# Sequence changes in a minibinder against a DUF302 protein

The target is a bacterial DUF302 domain-containing protein.

Target sequence: MLKSFPALTRSARLLALLSLPLAAGVPLSASADSGAAAASAPEASASMQVPAKGIESVTSRDDVANVQARLEAALTAKGLTLFSVIDHEAGAEKVGMELPATHTVIFGNPKVGTLLMQCNGAAALDLPQKMLIRAVEGGSVIEWNDPQYMANRHDLGDCKLPLDKIAGLLKGLAAEAAGQ

Starting binder sequence: SKHYTEEELGIEEIEIMQLNERIYFVEIIARGDTYTALVDVKDGEIDVELFGNAPDDKELKEQIKEFLRNLFRELQ

A model of the two together, with the target as the first chain:
Amino acid sequence: MLKSFPALTRSARLLALLSLPLAAGVPLSASADSGAAAASAPEASASMQVPAKGIESVTSRDDVANVQARLEAALTAKGLTLFSVIDHEAGAEKVGMELPATHTVIFGNPKVGTLLMQCNGAAALDLPQKMLIRAVEGGSVIEWNDPQYMANRHDLGDCKLPLDKIAGLLKGLAAEAAGQ
Amino acid sequence: SKHYTEEELGIEEIEIMQLNERIYFVEIIARGDTYTALVDVKDGEIDVELFGNAPDDKELKEQIKEFLRNLFRELQ
Repeated sequence: MLKSFPALTRSARLLALLSLPLAAGVPLSASADSGAAAASAPEASASMQVPAKGIESVTSRDDVANVQARLEAALTAKGLTLFSVIDHEAGAEKVGMELPATHTVIFGNPKVGTLLMQCNGAAALDLPQKMLIRAVEGGSVIEWNDPQYMANRHDLGDCKLPLDKIAGLLKGLAAEAAGQ
Repeated sequence: SKHYTEEELGIEEIEIMQLNERIYFVEIIARGDTYTALVDVKDGEIDVELFGNAPDDKELKEQIKEFLRNLFRELQ
């Protein structure tokens, strides 16, 4: 049973005149700013659309350790359980191979996970929920599975599940961990 | 048990989705923030877990949990 109420809206847009105070100019700061627009990881941006394979992502300027620490704090603050962290870089080192920092953070809520698995036991293959945090040029990226994609994979469509709300929760977690 | 009102808590919206015969997913907008709850009603006991992206206001969170317990107690 869903009940929602429309929000109130106000809308008088008042155009205020801009007055420009001219502060005493301190001329300094080299202005060698170059329209850094370029930083453009534009190339990367062009390829950062939501992938057809159901992987969501956000980027961060911070390193993997920093992003993970914020994610773990956010999990606690939001009442989610941290189950495990897998350090793939340490795994690579054990076999004499190199990998940039790459951590899988595994978390969830047992009641929610059980509801998904009661709908279809095969859903346990993709549970608990997890976020991958990996080093990239300029910082890190956080990646996680889209709950709607996972639900389609396991044919969960006939069950009443709050998949869009779960998706929003995960996106908010990732954004907070990213420093946004 | 305390009976908080929607007005006292600044509750603007409540959405309830019954997931099965026991468990309800609830979203509350209070004072501009979104609170998400899982409510489990079993054998006369009502368990409320809050989670979501709302700011960490411990007192308001506990008040919202008690509001939800009372709400579901009345709904049966």

All structures and binding outcomes here come from computation, not experiment.

## 1. What do Thr36→Phe and Asn53→Gly do to the binder?

This mutant is predicted to bind better. On the binder's third strand, Thr36 has no steady partner, whereas phenylalanine reaches target Lys165 and Leu169, plausibly covering their nonpolar carbons. In a loop, Gly53 turns a glancing contact with target Lys78 into a backbone hydrogen bond. The binder also shifts position, and neither replacement can take sole credit. The mutant becomes the parent, the design on which further replacements are made.

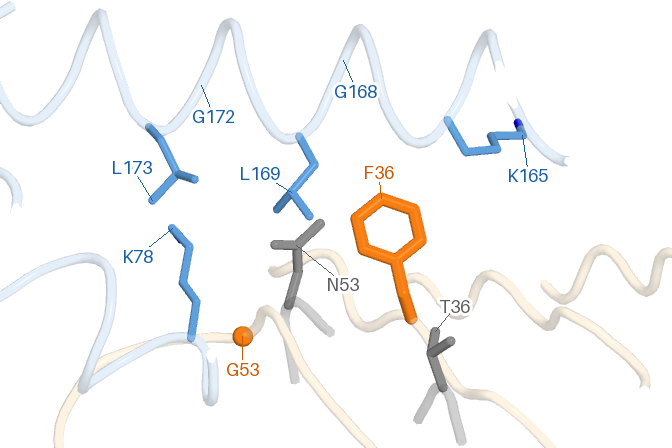
Thr36→Phe and Asn53→Gly near target Lys78, Lys165 and Leu169, with old side chains gray, new ones orange and target residues blue. Each close-up shows one of several predicted models, with close polar atoms joined by dashes; the text follows the consensus of the predictions, so the two can differ.

## 2. How do Ile14→Met, Tyr24→Val and Phe25→Asn fare?

They bring a predicted loss, so the parent stays. First-strand Met14 gains contact with target Thr9, Ser11 and Ala12. On the second strand, however, Val24 loses faint contacts, and Asn25 only grazes target Pro162, where phenylalanine lies against both Pro162 and Lys165. Putting a polar amide on that surface may outweigh the gains.

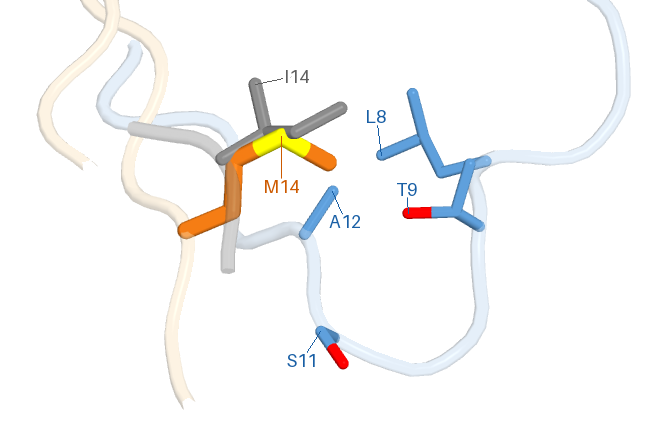
Ile14→Met beside target Leu8, Thr9, Ser11 and Ala12.

## 3. What comes of Ile14→Leu, Asp47→Met and Glu74→Asp?

Predicted binding is about the same, and the parent is kept. The binder loses position 14's backbone hydrogen bond to target Arg13, fourth-strand Asp47's salt bridge to target Lys111, and helix residue Glu74's faint contact with target Pro6. None appears essential here.

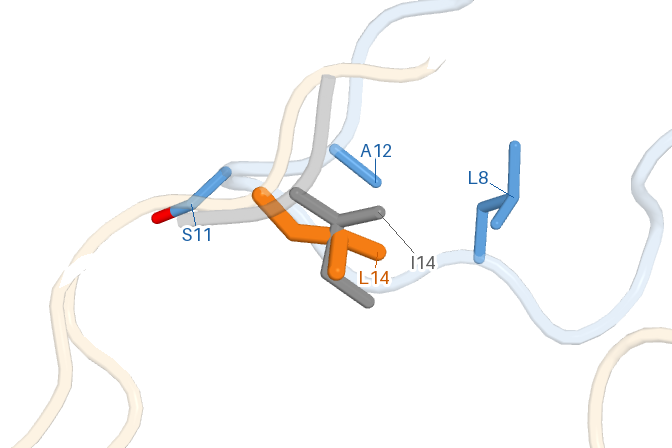
Ile14→Leu beside target Leu8, Ser11 and Ala12.

## 4. What happens with Glu27→Leu and Phe72→Asp?

The modelled interaction gets weaker, and the pair is dropped. Second-strand Leu27 still rests against target Lys165 but cannot form glutamate's salt bridge. In the helix, Phe72's aromatic contact with target Phe5 gives way to an aspartate against target Leu2. Either lost pairing could be responsible.

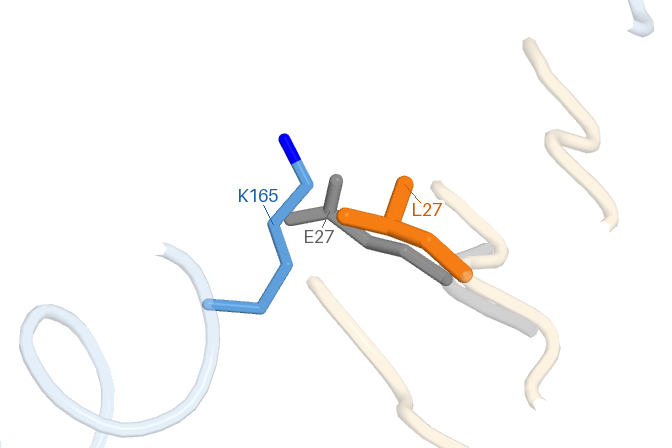
Glu27→Leu next to target Lys165.

## 5. How does Glu27→Leu fare alongside Gln18→Met?

This mutant is a far poorer predicted binder and is discarded. In the parent, first-strand Gln18 only brushes target Met1 and Lys160, while Glu27 pairs with target Lys165. Losing that charge is again a suspect, but the mutant cannot be placed reliably on the target, leaving its contacts unknown.

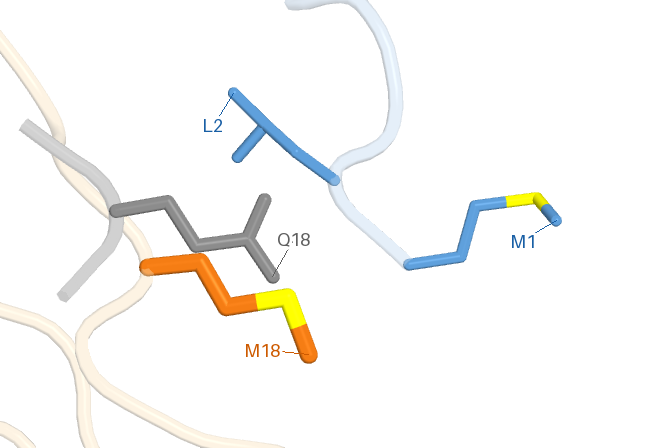
Gln18→Met near target Met1 and Leu2.

## 6. What follows from Glu27→Lys and Phe51→Leu?

Together they are predicted to impair binding, and neither is kept. Lys27 puts a positive charge beside target Lys165 in place of a salt bridge. On the fourth strand, Leu51 merely skims target Lys78, Gly79, Leu80 and Asn109, whereas phenylalanine sits against Gly79. Repulsion and looser packing may both contribute.

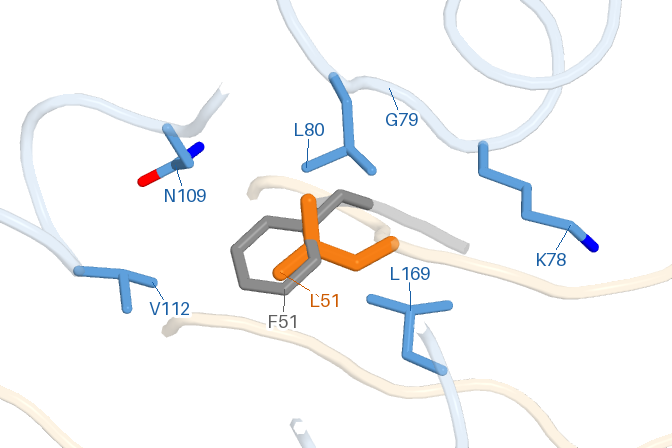
Phe51→Leu among target Lys78, Gly79, Leu80 and Asn109.

## 7. What is the effect of Ile16→Ser and Glu49→Gln?

Predicted binding hardly moves, so the parent remains. First-strand Ser16 keeps contact with target Phe5 but loses target Leu14. Fourth-strand Gln49 preserves the hydrogen bond to target Asn109, a bond that needs no charge.

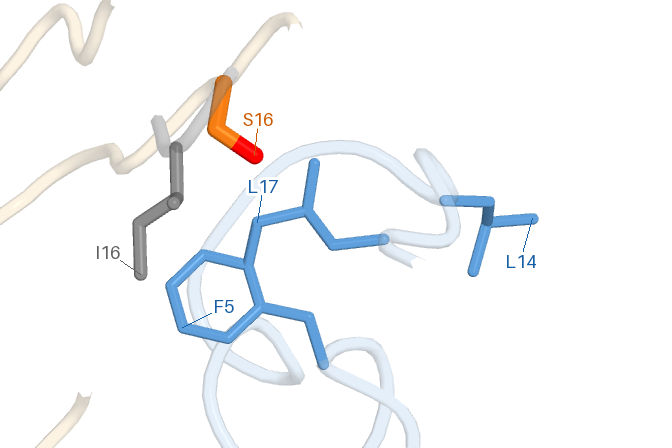
Ile16→Ser near target Phe5, Leu14 and Leu17.

## 8. What if side chains shrink through Leu19→Val, Phe25→Ala and Leu38→Val?

The modelled interaction is about as strong as before, and the parent stays. These replacements span three strands. Val19 trades target Pro162 for Leu115, Ala25 keeps target Pro162 but loses Lys165, and Val38 keeps target Lys111 but loses Val112. Binder Phe36 and Phe51 now reach target Pro162 and Val112 respectively, which may compensate.

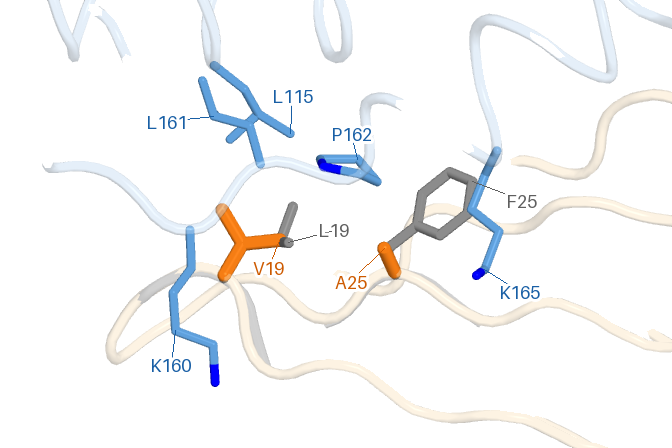
Leu19→Val and Phe25→Ala near target Leu115, Pro162 and Lys165.

## 9. Where do Phe25→Leu, Glu27→Tyr and Leu71→Trp lead?

They lead to a large predicted loss and are set aside. In the parent, Phe25 covers target Pro162 and Lys165, Glu27 pairs with that lysine, and helix residue Leu71 meets target Pro6. No dependable arrangement emerges for the mutant, so the missing charge and added bulk are only possible causes.

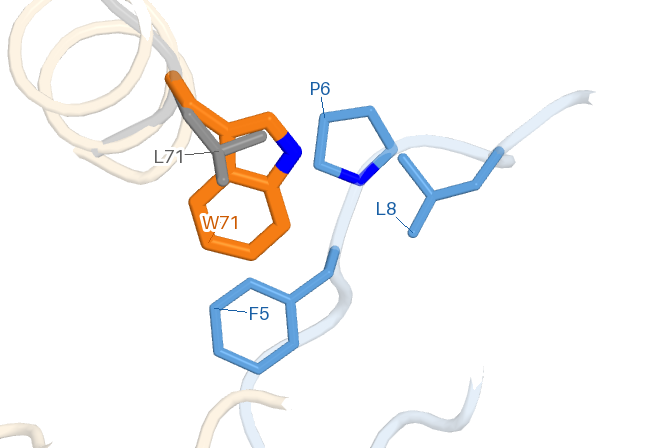
Leu71→Trp, overlaid on the parent's pose, near target Phe5, Pro6 and Leu8.

## 10. What do Glu13→Asp, Ile23→Val and Ala54→Gly change?

They are predicted to improve binding, and this mutant becomes the parent. Their own contacts explain little: first-strand Asp13 brushes target Ser11 and Arg13, second-strand Val23 retains target Leu115, and loop position 54 still has no steady partner. Elsewhere, binder Glu49 gains a salt bridge to target Lys111, so the benefit may be indirect.

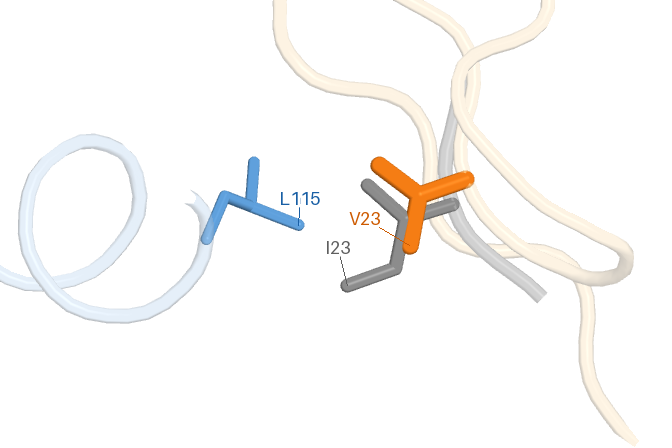
Ile23→Val beside target Leu115.

## 11. How does the parent respond to Phe25→Leu and Leu75→Asp?

The mutant is predicted to bind far worse and is dropped. Leu25 keeps phenylalanine's partners, and helix position 75 goes from faint contacts to a salt bridge with target Lys3. However, binder Leu38, Glu49 and Phe51 lose their packing against target Leu115, Lys111 and Leu169 respectively. A poorer fit across the sheet may cost more than the new contacts return.

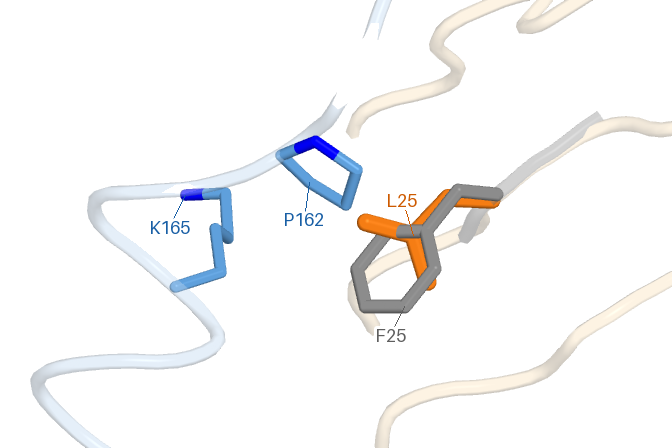
Phe25→Leu beside target Pro162 and Lys165.

## 12. What about Phe25→Trp with Leu71→Val?

This is a poorer predicted binder, so the parent stands. Trp25 still meets target Pro162 and Lys165, and position 71 has no steady contact before or after. Binder Phe36 loses target Lys165, and binder Phe51 loses target Leu169, suggesting that the larger ring unsettles nearby packing.

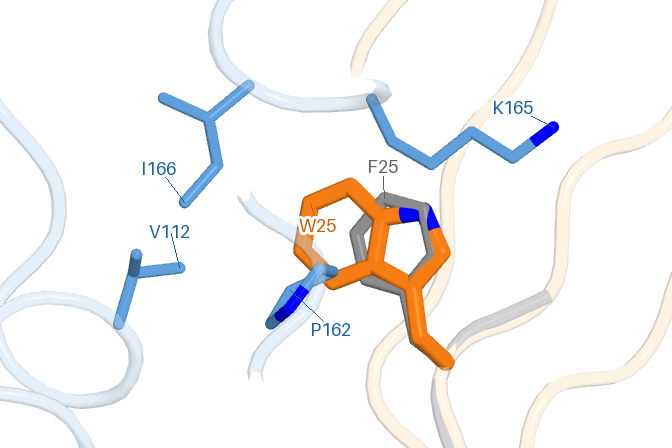
Phe25→Trp, with the parent overlaid on the new pose, near target Val112, Pro162, Lys165 and Ile166.

## 13. What results from Asp13→Glu and Lys58→Pro?

Predicted binding is essentially unchanged, and neither is adopted. Restoring Glu13 removes only light contacts with target Ser11 and Arg13, while helix position 58 has no steady partner as either residue.

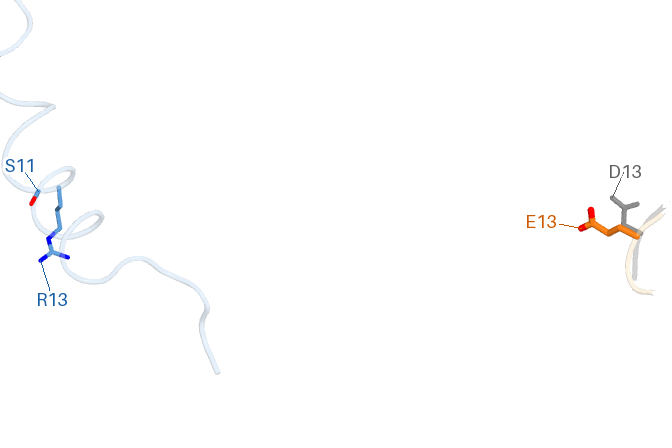
Asp13→Glu near target Ser11 and Arg13.

## 14. How do Glu12→Asp, Phe25→Tyr and Leu38→Trp play out?

The modelled interaction gets much weaker, and the parent is retained. There, first-strand Glu12 grazes target Ser11, Phe25 covers target Pro162 and Lys165, and Leu38 nestles among target Lys111, Val112 and Leu115. Larger side chains might crowd this face, but without a trustworthy model of the mutant complex, that remains a guess.

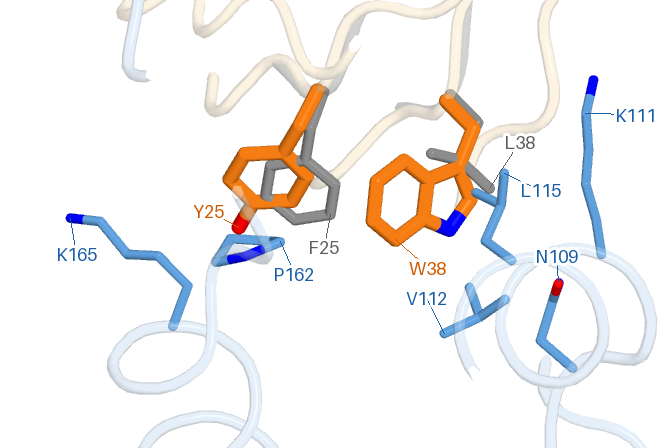
Leu38→Trp and Phe25→Tyr near target Lys111, Val112, Leu115, Pro162 and Lys165.

## 15. What do Glu6→Gln and Ile16→Thr bring?

Predicted binding stays roughly level, and the parent carries on. Loop position 6 exchanges a hydrogen bond to target Ser11 for a faint contact with target Leu8. Position 16 touches the target only lightly either way, although the binder as a whole shifts.

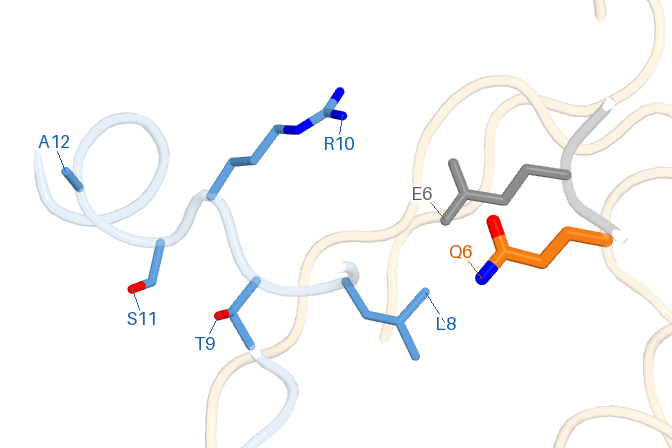
Glu6→Gln near target Leu8, Thr9, Arg10 and Ser11.

## 16. What happens with Ile14→Met and Glu49→Asn?

The result is a large predicted gain, and both are kept. Where Ile14 meets only target Ala12, Met14 also reaches target Thr9, and its backbone hydrogen-bonds with those of target Ser11 and Arg13, much as neighbouring strands pair. Asn49 gives up the salt bridge to target Lys111 but stays against it and keeps the hydrogen bond to target Asn109, which binder Phe51 now contacts too. The credit cannot be divided, and Met14 also appears in mutant 2, a predicted loss, so its company seems to matter.

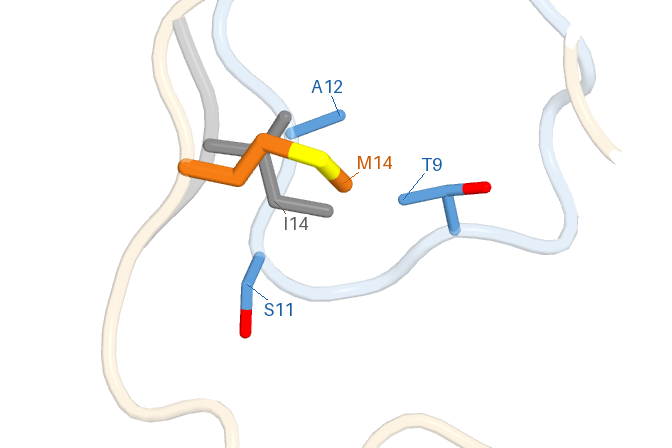
Ile14→Met beside target Thr9, Ser11 and Ala12.

## What does this target want from a binder?

Mutant 16 is the best design overall and is predicted to bind far better than the start. It carries Glu13→Asp, Ile14→Met, Ile23→Val, Thr36→Phe, Glu49→Asn, Asn53→Gly and Ala54→Gly.

Final binder sequence: SKHYTEEELGIEDMEIMQLNERVYFVEIIARGDTYFALVDVKDGEIDVNLFGGGPDDKELKEQIKEFLRNLFRELQ

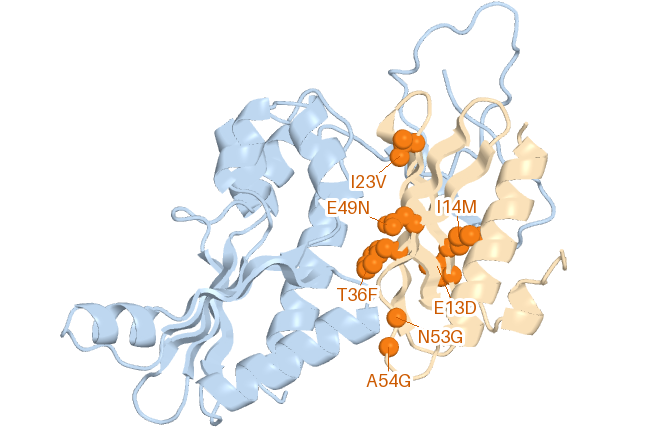
The final complex, with the target pale blue, the binder pale orange and side chains that differ from the start as orange spheres.

The predictions favor a nonpolar sheet face on the binder: Phe25 over target Pro162 and Lys165, Phe36 and Phe51 around target Leu169, and modestly sized Val23 and Leu38 against target Leu115. Alongside it, they favor an acid at binder position 27 for target Lys165, and a hydrogen-bonding side chain at 49, not necessarily charged, for target Asn109.

Near the target's N-terminus, the favored design has Met14 and Ile16 pairing backbone to backbone with the target, and aromatic Phe72 against target Phe5. Elsewhere, its Gly52 and Gly53 offer backbone hydrogen bonds to target Lys78.

The predictions argue against removing Glu27's charge, putting aspartate in place of nonpolar Phe72 or Leu75, and enlarging positions 25 and 38. Among mutants that replace Phe25, only the one with alanine escapes a predicted loss. Because every mutant combines replacements, these preferences are inferences, best supported where they recur, at binder positions 25 and 27.